How a minibinder meets the FAD-binding domain of rice cytokinin dehydrogenase 4

The surface covered here is a patch of helices and loops on the FAD-binding PCMH-type domain of cytokinin dehydrogenase 4 from rice, an enzyme of a family that breaks down cytokinin hormones. The patch mixes exposed aromatic rings, small nonpolar side chains, a few charges and stretches of loop backbone open to hydrogen bonding. The binder is a 94-residue minibinder that lays two helices across it. Every structure and every effect on binding described below is a model's prediction, not a laboratory measurement.

Target sequence: CSLLPAAVLHPGSVSDVAATVRRVFQLGRSSPLTVAARGHGHSLLGQSQAAGGIVVKMESLAAAAARAVRVHGGASPHVDAPGGELWINVLHETLKHGLAPRSWTDYLHLTVGGTLSNAGVSGQAFRHGPQVSNVNQLEIVTGRGEVVTCSHEVNSDLFYAALGGLGQFGIITRARIALEPA

Starting binder sequence: QYYPYSSSSISNDFIRRYIRAYVRLARRANEDGDRELLERLLRNLARNMKKFMSYKKDLRFSEDDGRYRYVIKFDDDTYEIEDDGDDLRIRYRR

In the starting model, helix 1 of the binder runs past the target's Y160. F14 packs on V132, S133 and Y160, A21 sits against Y160, and R24 forms a salt bridge with D157. On helix 2, L37 and L41 pack on the target's F169, while R47, N48 and K51 hydrogen-bond around N118 and G164. Y55, farther along helix 2, packs among V121, H128, G129 and P130. This is the first working design, and each mutant is compared with the working design of its moment.

The first mutant is R17L/L25V, with both mutations on helix 1. R17 forms a salt bridge with the target's E153 and packs on Y160; L25 packs on D157. The double mutant is a much poorer predicted binder, and the working design stays as it is. The model finds no dependable placement for it, so there are no new contacts to read. Leucine cannot keep the salt bridge to E153, which may contribute, but the share of each mutation is unknown.

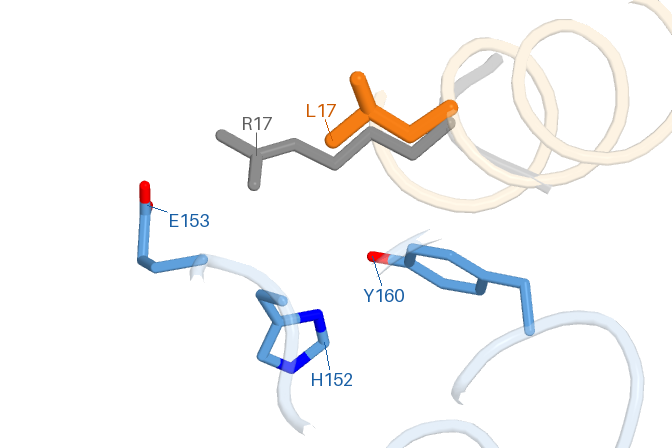
Close-up of R17L laid onto the earlier design's pose, with the old side chain in gray, the new one in orange and the target's H152, E153 and Y160 in blue. In every panel, a dashed line is a polar contact in that particular model; only those that persist from model to model count as bonds in the text.

Next comes Y18F, also on helix 1. Y18 packs on the target's Y160 and its side chain hydrogen-bonds to the backbone of L163. The mutant scores below the working design, which is kept. F18 still packs on Y160 but has lost the hydrogen bond, and nearby F14 and F52 give up contacts with S133 and V132 while K51 gains one with V121. The missing hydroxyl is the likeliest cause, since it is all that the mutation removes.

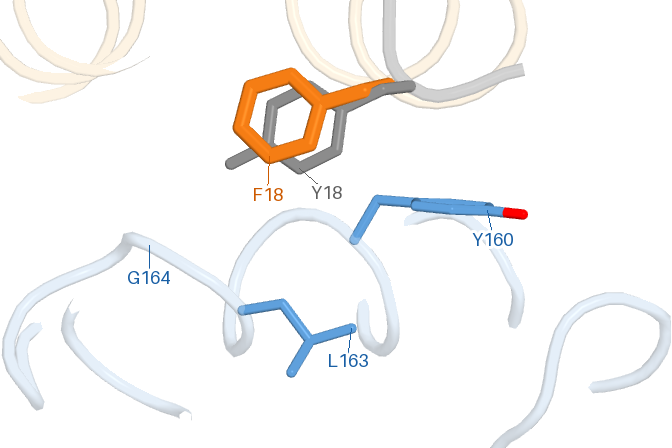
Close-up of Y18F beside the target's Y160, L163 and G164.

A21G trims one methyl group from helix 1, where A21 packs on the target's Y160. This small change is expected to reduce affinity severely, and A21 is retained. No reliable pose emerges for the mutant. Glycine offers no side chain to Y160 and also makes a helix more flexible, so either effect could be at work.

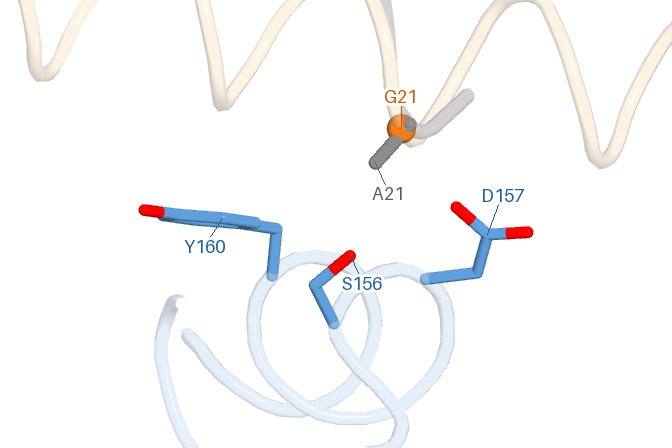
Close-up of A21G near the target's S156, D157 and Y160.

D86R reverses a charge in a binder loop that has no steady contact with the target. The mutant scores level with the working design, and the mutation is not carried forward. R86 finds no steady partner either, which fits a position too remote to matter much.

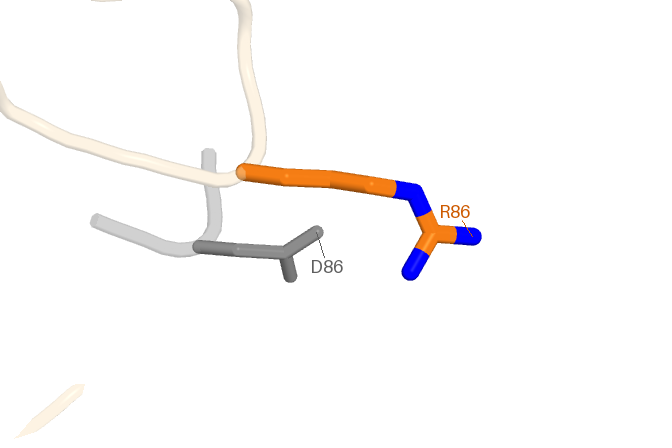
Close-up of D86R, with no target residue close enough to be drawn.

F14S replaces the aromatic ring that helix 1 places on the target's V132, S133 and Y160. The mutation is predicted to destabilize the complex strongly, so F14 stays. The model cannot settle the mutant on the surface. Serine is small and polar, and it probably leaves this largely nonpolar contact unfilled.

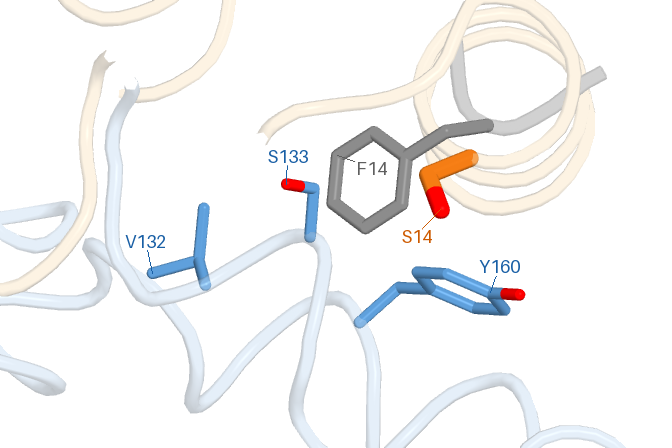
Close-up of F14S laid onto the earlier design's pose, with the target's V132, S133 and Y160.

R24L acts one helical turn beyond A21. R24 packs on the target's D157 and pairs with it in a salt bridge. The mutant is a far poorer predicted binder, and the working design is unchanged. Its pose is too uncertain to list contacts. Leucine has no charge to offer D157, and that loss is the simplest explanation.

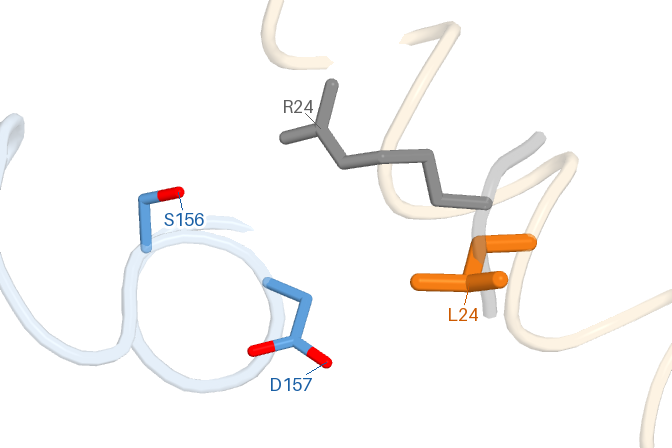
Close-up of R24L with the target's S156 and D157.

Y5E/N48D joins two distant sites. Y5, in the binder's N-terminal loop, lies only loosely near the target's W104, R127 and H128; N48, on helix 2, hydrogen-bonds through its side chain to the backbone of G164. Together the mutations bring a large predicted loss, and neither is kept. With no trustworthy pose, the two cannot be told apart. Both introduce a negative charge, and the second alters a side chain that was already well partnered, so N48D is a plausible but unproven contributor.

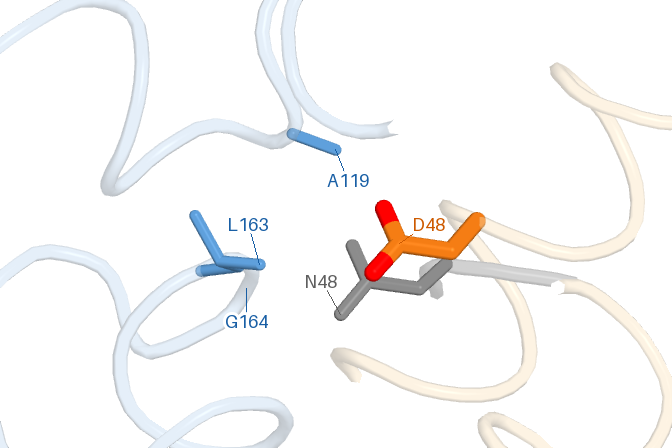
Close-up of N48D around the target's A119, L163 and G164.

D34W puts a large aromatic residue in the loop between the two binder helices, where D34 makes no steady contact with the target. The mutant scores far below the working design, which carries on unaltered. Its placement is unresolved, and the contacts do not explain the drop. A bulky, greasy side chain in an exposed loop may disturb the binder itself.

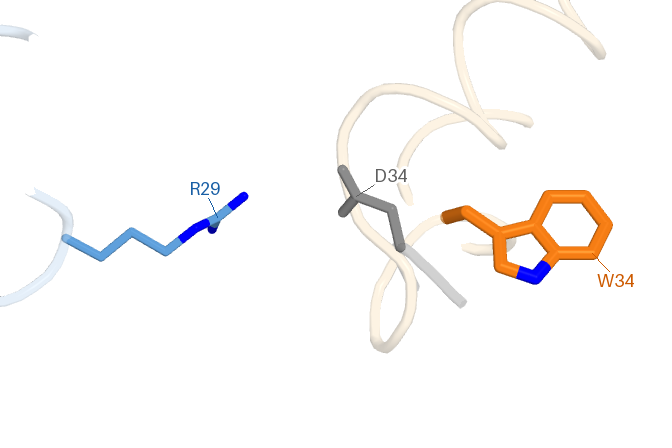
Close-up of D34W laid onto the earlier design's pose, with the target's R29.

K51W changes a helix 2 lysine whose side chain hydrogen-bonds to both the backbone and the side chain of the target's N118. It is expected to reduce affinity sharply, and K51 remains. Again no pose can be relied on. Tryptophan is rigid, bulky and uncharged, a poor stand-in for a slender lysine that reaches polar partners.

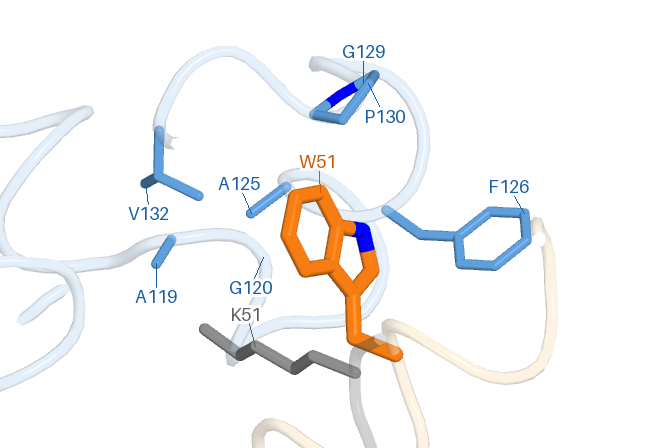
Close-up of K51W among the target's A119, G120, A125, F126, G129, P130 and V132.

I10R swaps a nonpolar residue near the start of helix 1 for a charged one. I10 packs on the target's P130. The mutant is a better predicted binder and becomes the working design. The contacts do not readily account for this: R10 lies close to R102, a like charge that should be mildly unfavorable, while R24 loses its packing on D157 and R47 its hydrogen bond to N118. On the credit side, F14 now also packs on L163. A long polar side chain may simply suit this exposed, polar edge better than isoleucine does.

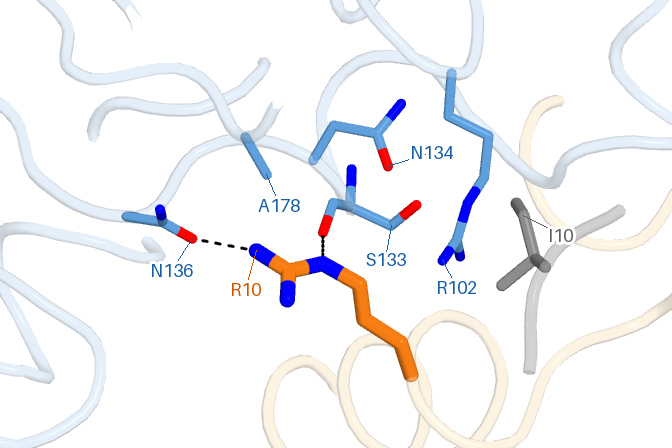
Close-up of I10R, with the old binder laid onto the new pose and the target's R102, S133, N134, N136 and A178.

L41I/F52M reshapes two nonpolar residues on helix 2 of the new working design. L41 packs on the target's F169, and F52 on A119, P130 and V132. The pair is predicted to destabilize the complex badly, and both original residues stay. The mutant has no settled pose, so blame cannot be divided. Both replacements are still nonpolar, which suggests that side-chain shape matters at one site or both.

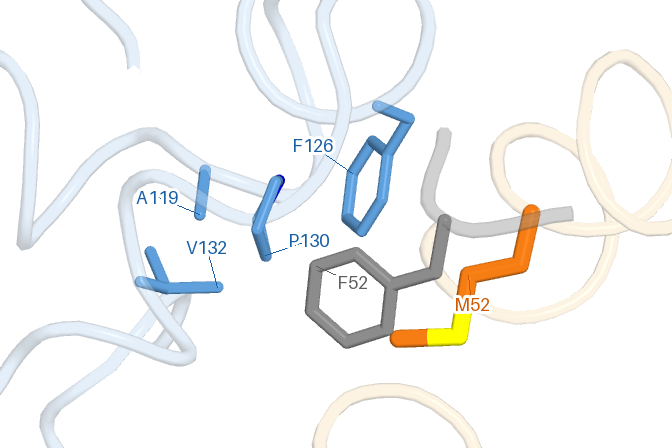
Close-up of F52M with the target's A119, F126, P130 and V132.

F52Y tests position 52 alone, adding just a hydroxyl to the ring that packs on A119, P130 and V132. The result is a predicted loss, plain though not drastic, and F52 is kept. Y52 touches the same three residues, so the contact list does not show what goes wrong. The extra polar group may be unwelcome in a mostly nonpolar setting.

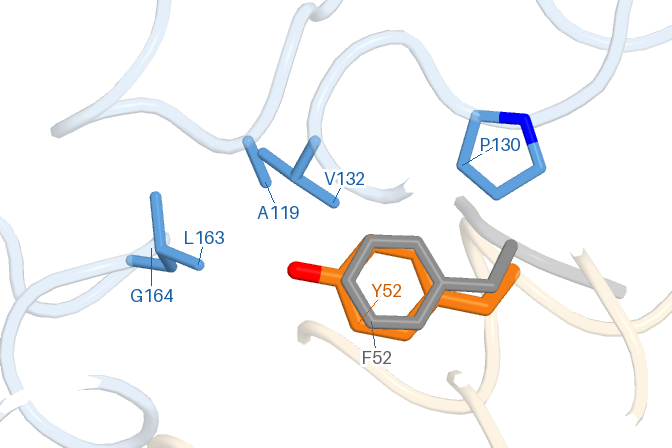
Close-up of F52Y with the target's A119, P130, V132, L163 and G164.

R10K/F14G changes two residues on the same stretch of helix 1. R10 sits near the target's R102, and F14 packs on V132, S133, Y160 and L163. The double mutant is a much poorer predicted binder, leaving the working design in place. Its position on the target is unclear. Glycine removes the whole aromatic contact, and the earlier failure of F14S makes that the likelier cause, but the effect of lysine at position 10 stays unknown.

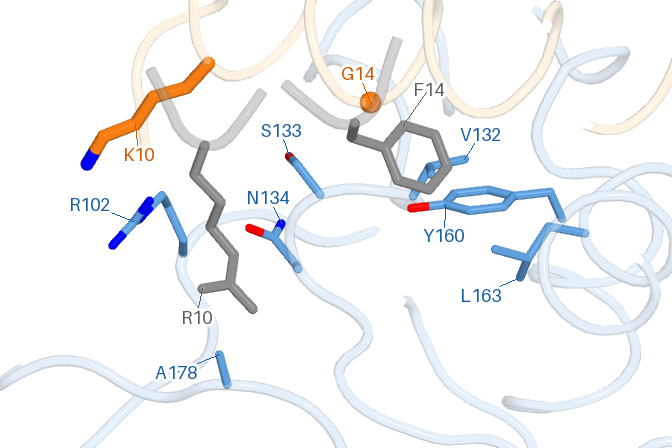
Close-up of F14G and R10K with the target's R102, V132, S133, N134, Y160, L163 and A178.

S8D/Y22D adds two acidic residues to helix 1. S8 has no steady contact with the target, while Y22 packs on A161. Together they are expected to reduce affinity greatly, and the working design keeps S8 and Y22. No firm pose is available. Aspartate is small and charged, a weak substitute for an aromatic ring against alanine, though S8D may share the blame.

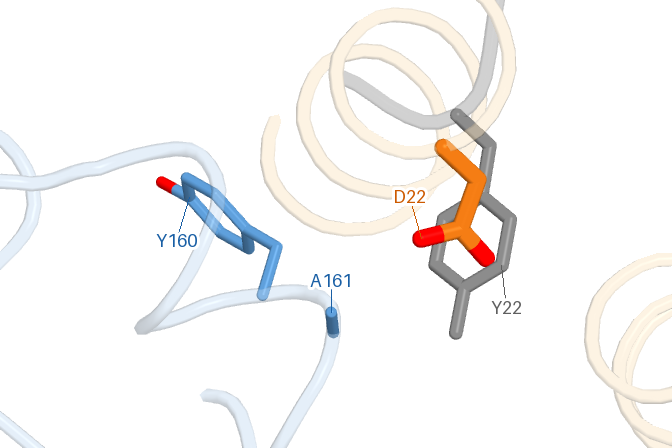
Close-up of Y22D with the target's Y160 and A161.

R17H/Y18T returns to two neighbors on helix 1. In the current model R17 hydrogen-bonds to the target's H152 and packs on Y160, while Y18 packs on Y160 and hydrogen-bonds to the backbone of L163. The double mutant scores above the working design and replaces it. H17 packs on both H152 and Y160, whereas T18 only grazes Y160. Elsewhere, A21 gains packing on D157, N44 trades a hydrogen bond with Q168 for one to the backbone of G164, and R40 loses its contact with Q168. An aromatic histidine facing H152 and Y160 may outweigh what is given up at 18, but the two mutations were never separated.

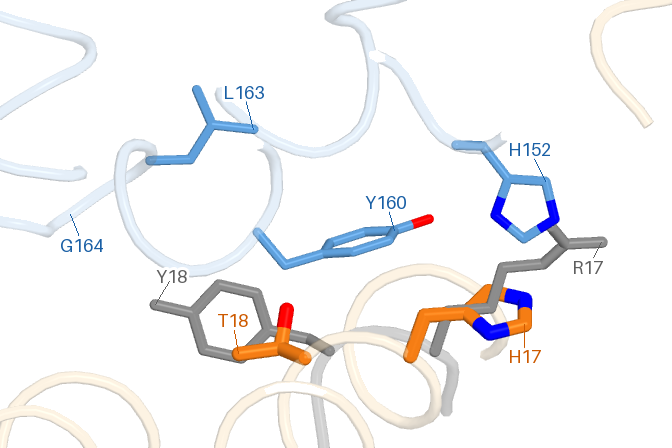
Close-up of R17H and Y18T with the target's H152, Y160, L163 and G164.

Y22H exchanges one ring for a smaller, more polar one where Y22 packs on the target's A161. The mutation is predicted to stabilize the complex, and the mutant becomes the working design. H22 still packs on A161. N44 on helix 2 gives up its hydrogen bond to the G164 backbone, bonds with Q168 instead and packs on F169. The direct contact is unchanged, so the reason remains open; a more compact ring may fit slightly better.

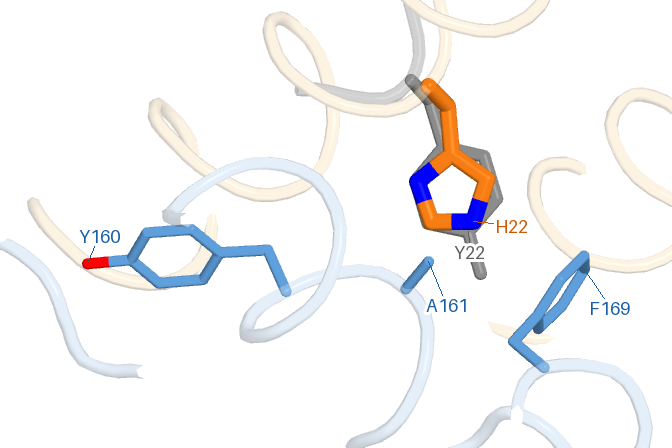
Close-up of Y22H with the target's Y160, A161 and F169.

S11R lengthens a helix 1 side chain that has only slight contact with the target's G129, P130 and S133. The mutant is about equal to the working design, and S11 is kept. R11 does pack on G129 and P130, yet this brings no clear predicted benefit. Holding a long, flexible side chain in place may cost about as much as the new contact returns.

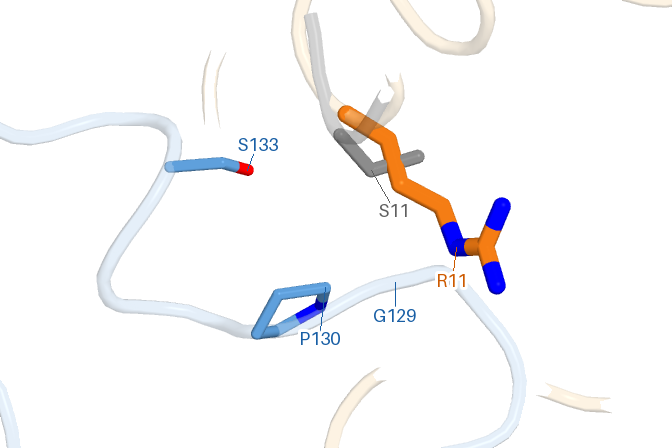
Close-up of S11R with the target's G129, P130 and S133.

The overall best is therefore the starting binder carrying I10R, R17H, Y18T and Y22H, and it is a far better predicted binder than the start.

Final binder sequence: QYYPYSSSSRSNDFIRHTIRAHVRLARRANEDGDRELLERLLRNLARNMKKFMSYKKDLRFSEDDGRYRYVIKFDDDTYEIEDDGDDLRIRYRR

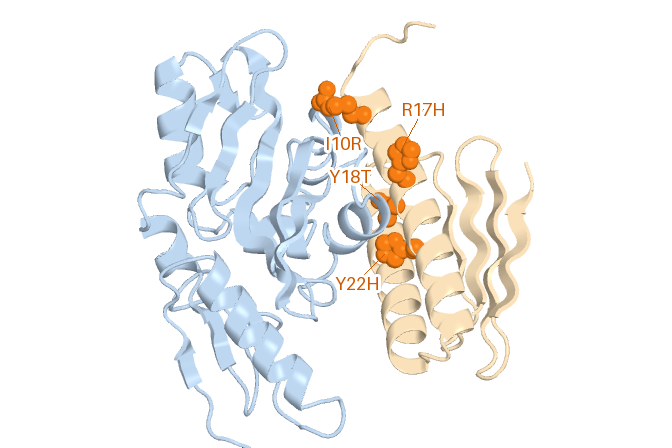
The whole final complex, with the target in pale blue, the binder in pale orange and the side chains that differ from the start as orange spheres.

What this target wants, as far as the predictions go, is a close-fitting pair of helices with the right side chain at each contact. Along helix 1, they favor an aromatic at 14 against V132, S133, Y160 and L163; serine there fails alone. Position 21 wants alanine, small but not glycine, beside Y160 and D157. Position 24 wants a positive charge for D157, and leucine fails there. Arginine is favored over isoleucine at 10, and histidine over tyrosine at 22. Histidine at 17 with threonine at 18 does well as a pair, although phenylalanine at 18, tried alone with R17 still present, does not.

On helix 2, lysine at 51 is favored for its hydrogen bonding to N118, and tryptophan should be avoided. Phenylalanine at 52 is preferred to tyrosine, although the final model shows no steady contact for it. Leucines at 37 and 41 cover F169, and asparagine at 48 bonds to the backbone of G164; position 37 was never varied, and changes at 41 and 48 failed only in company, so those preferences are tentative. A tryptophan in the loop at 34 is best avoided, while positions 11 and 86 tolerate arginine without evident gain. The broader lesson is to match D157 with positive charge, cover the target's nonpolar and aromatic residues with well-shaped side chains, and keep the polar groups that reach its backbone.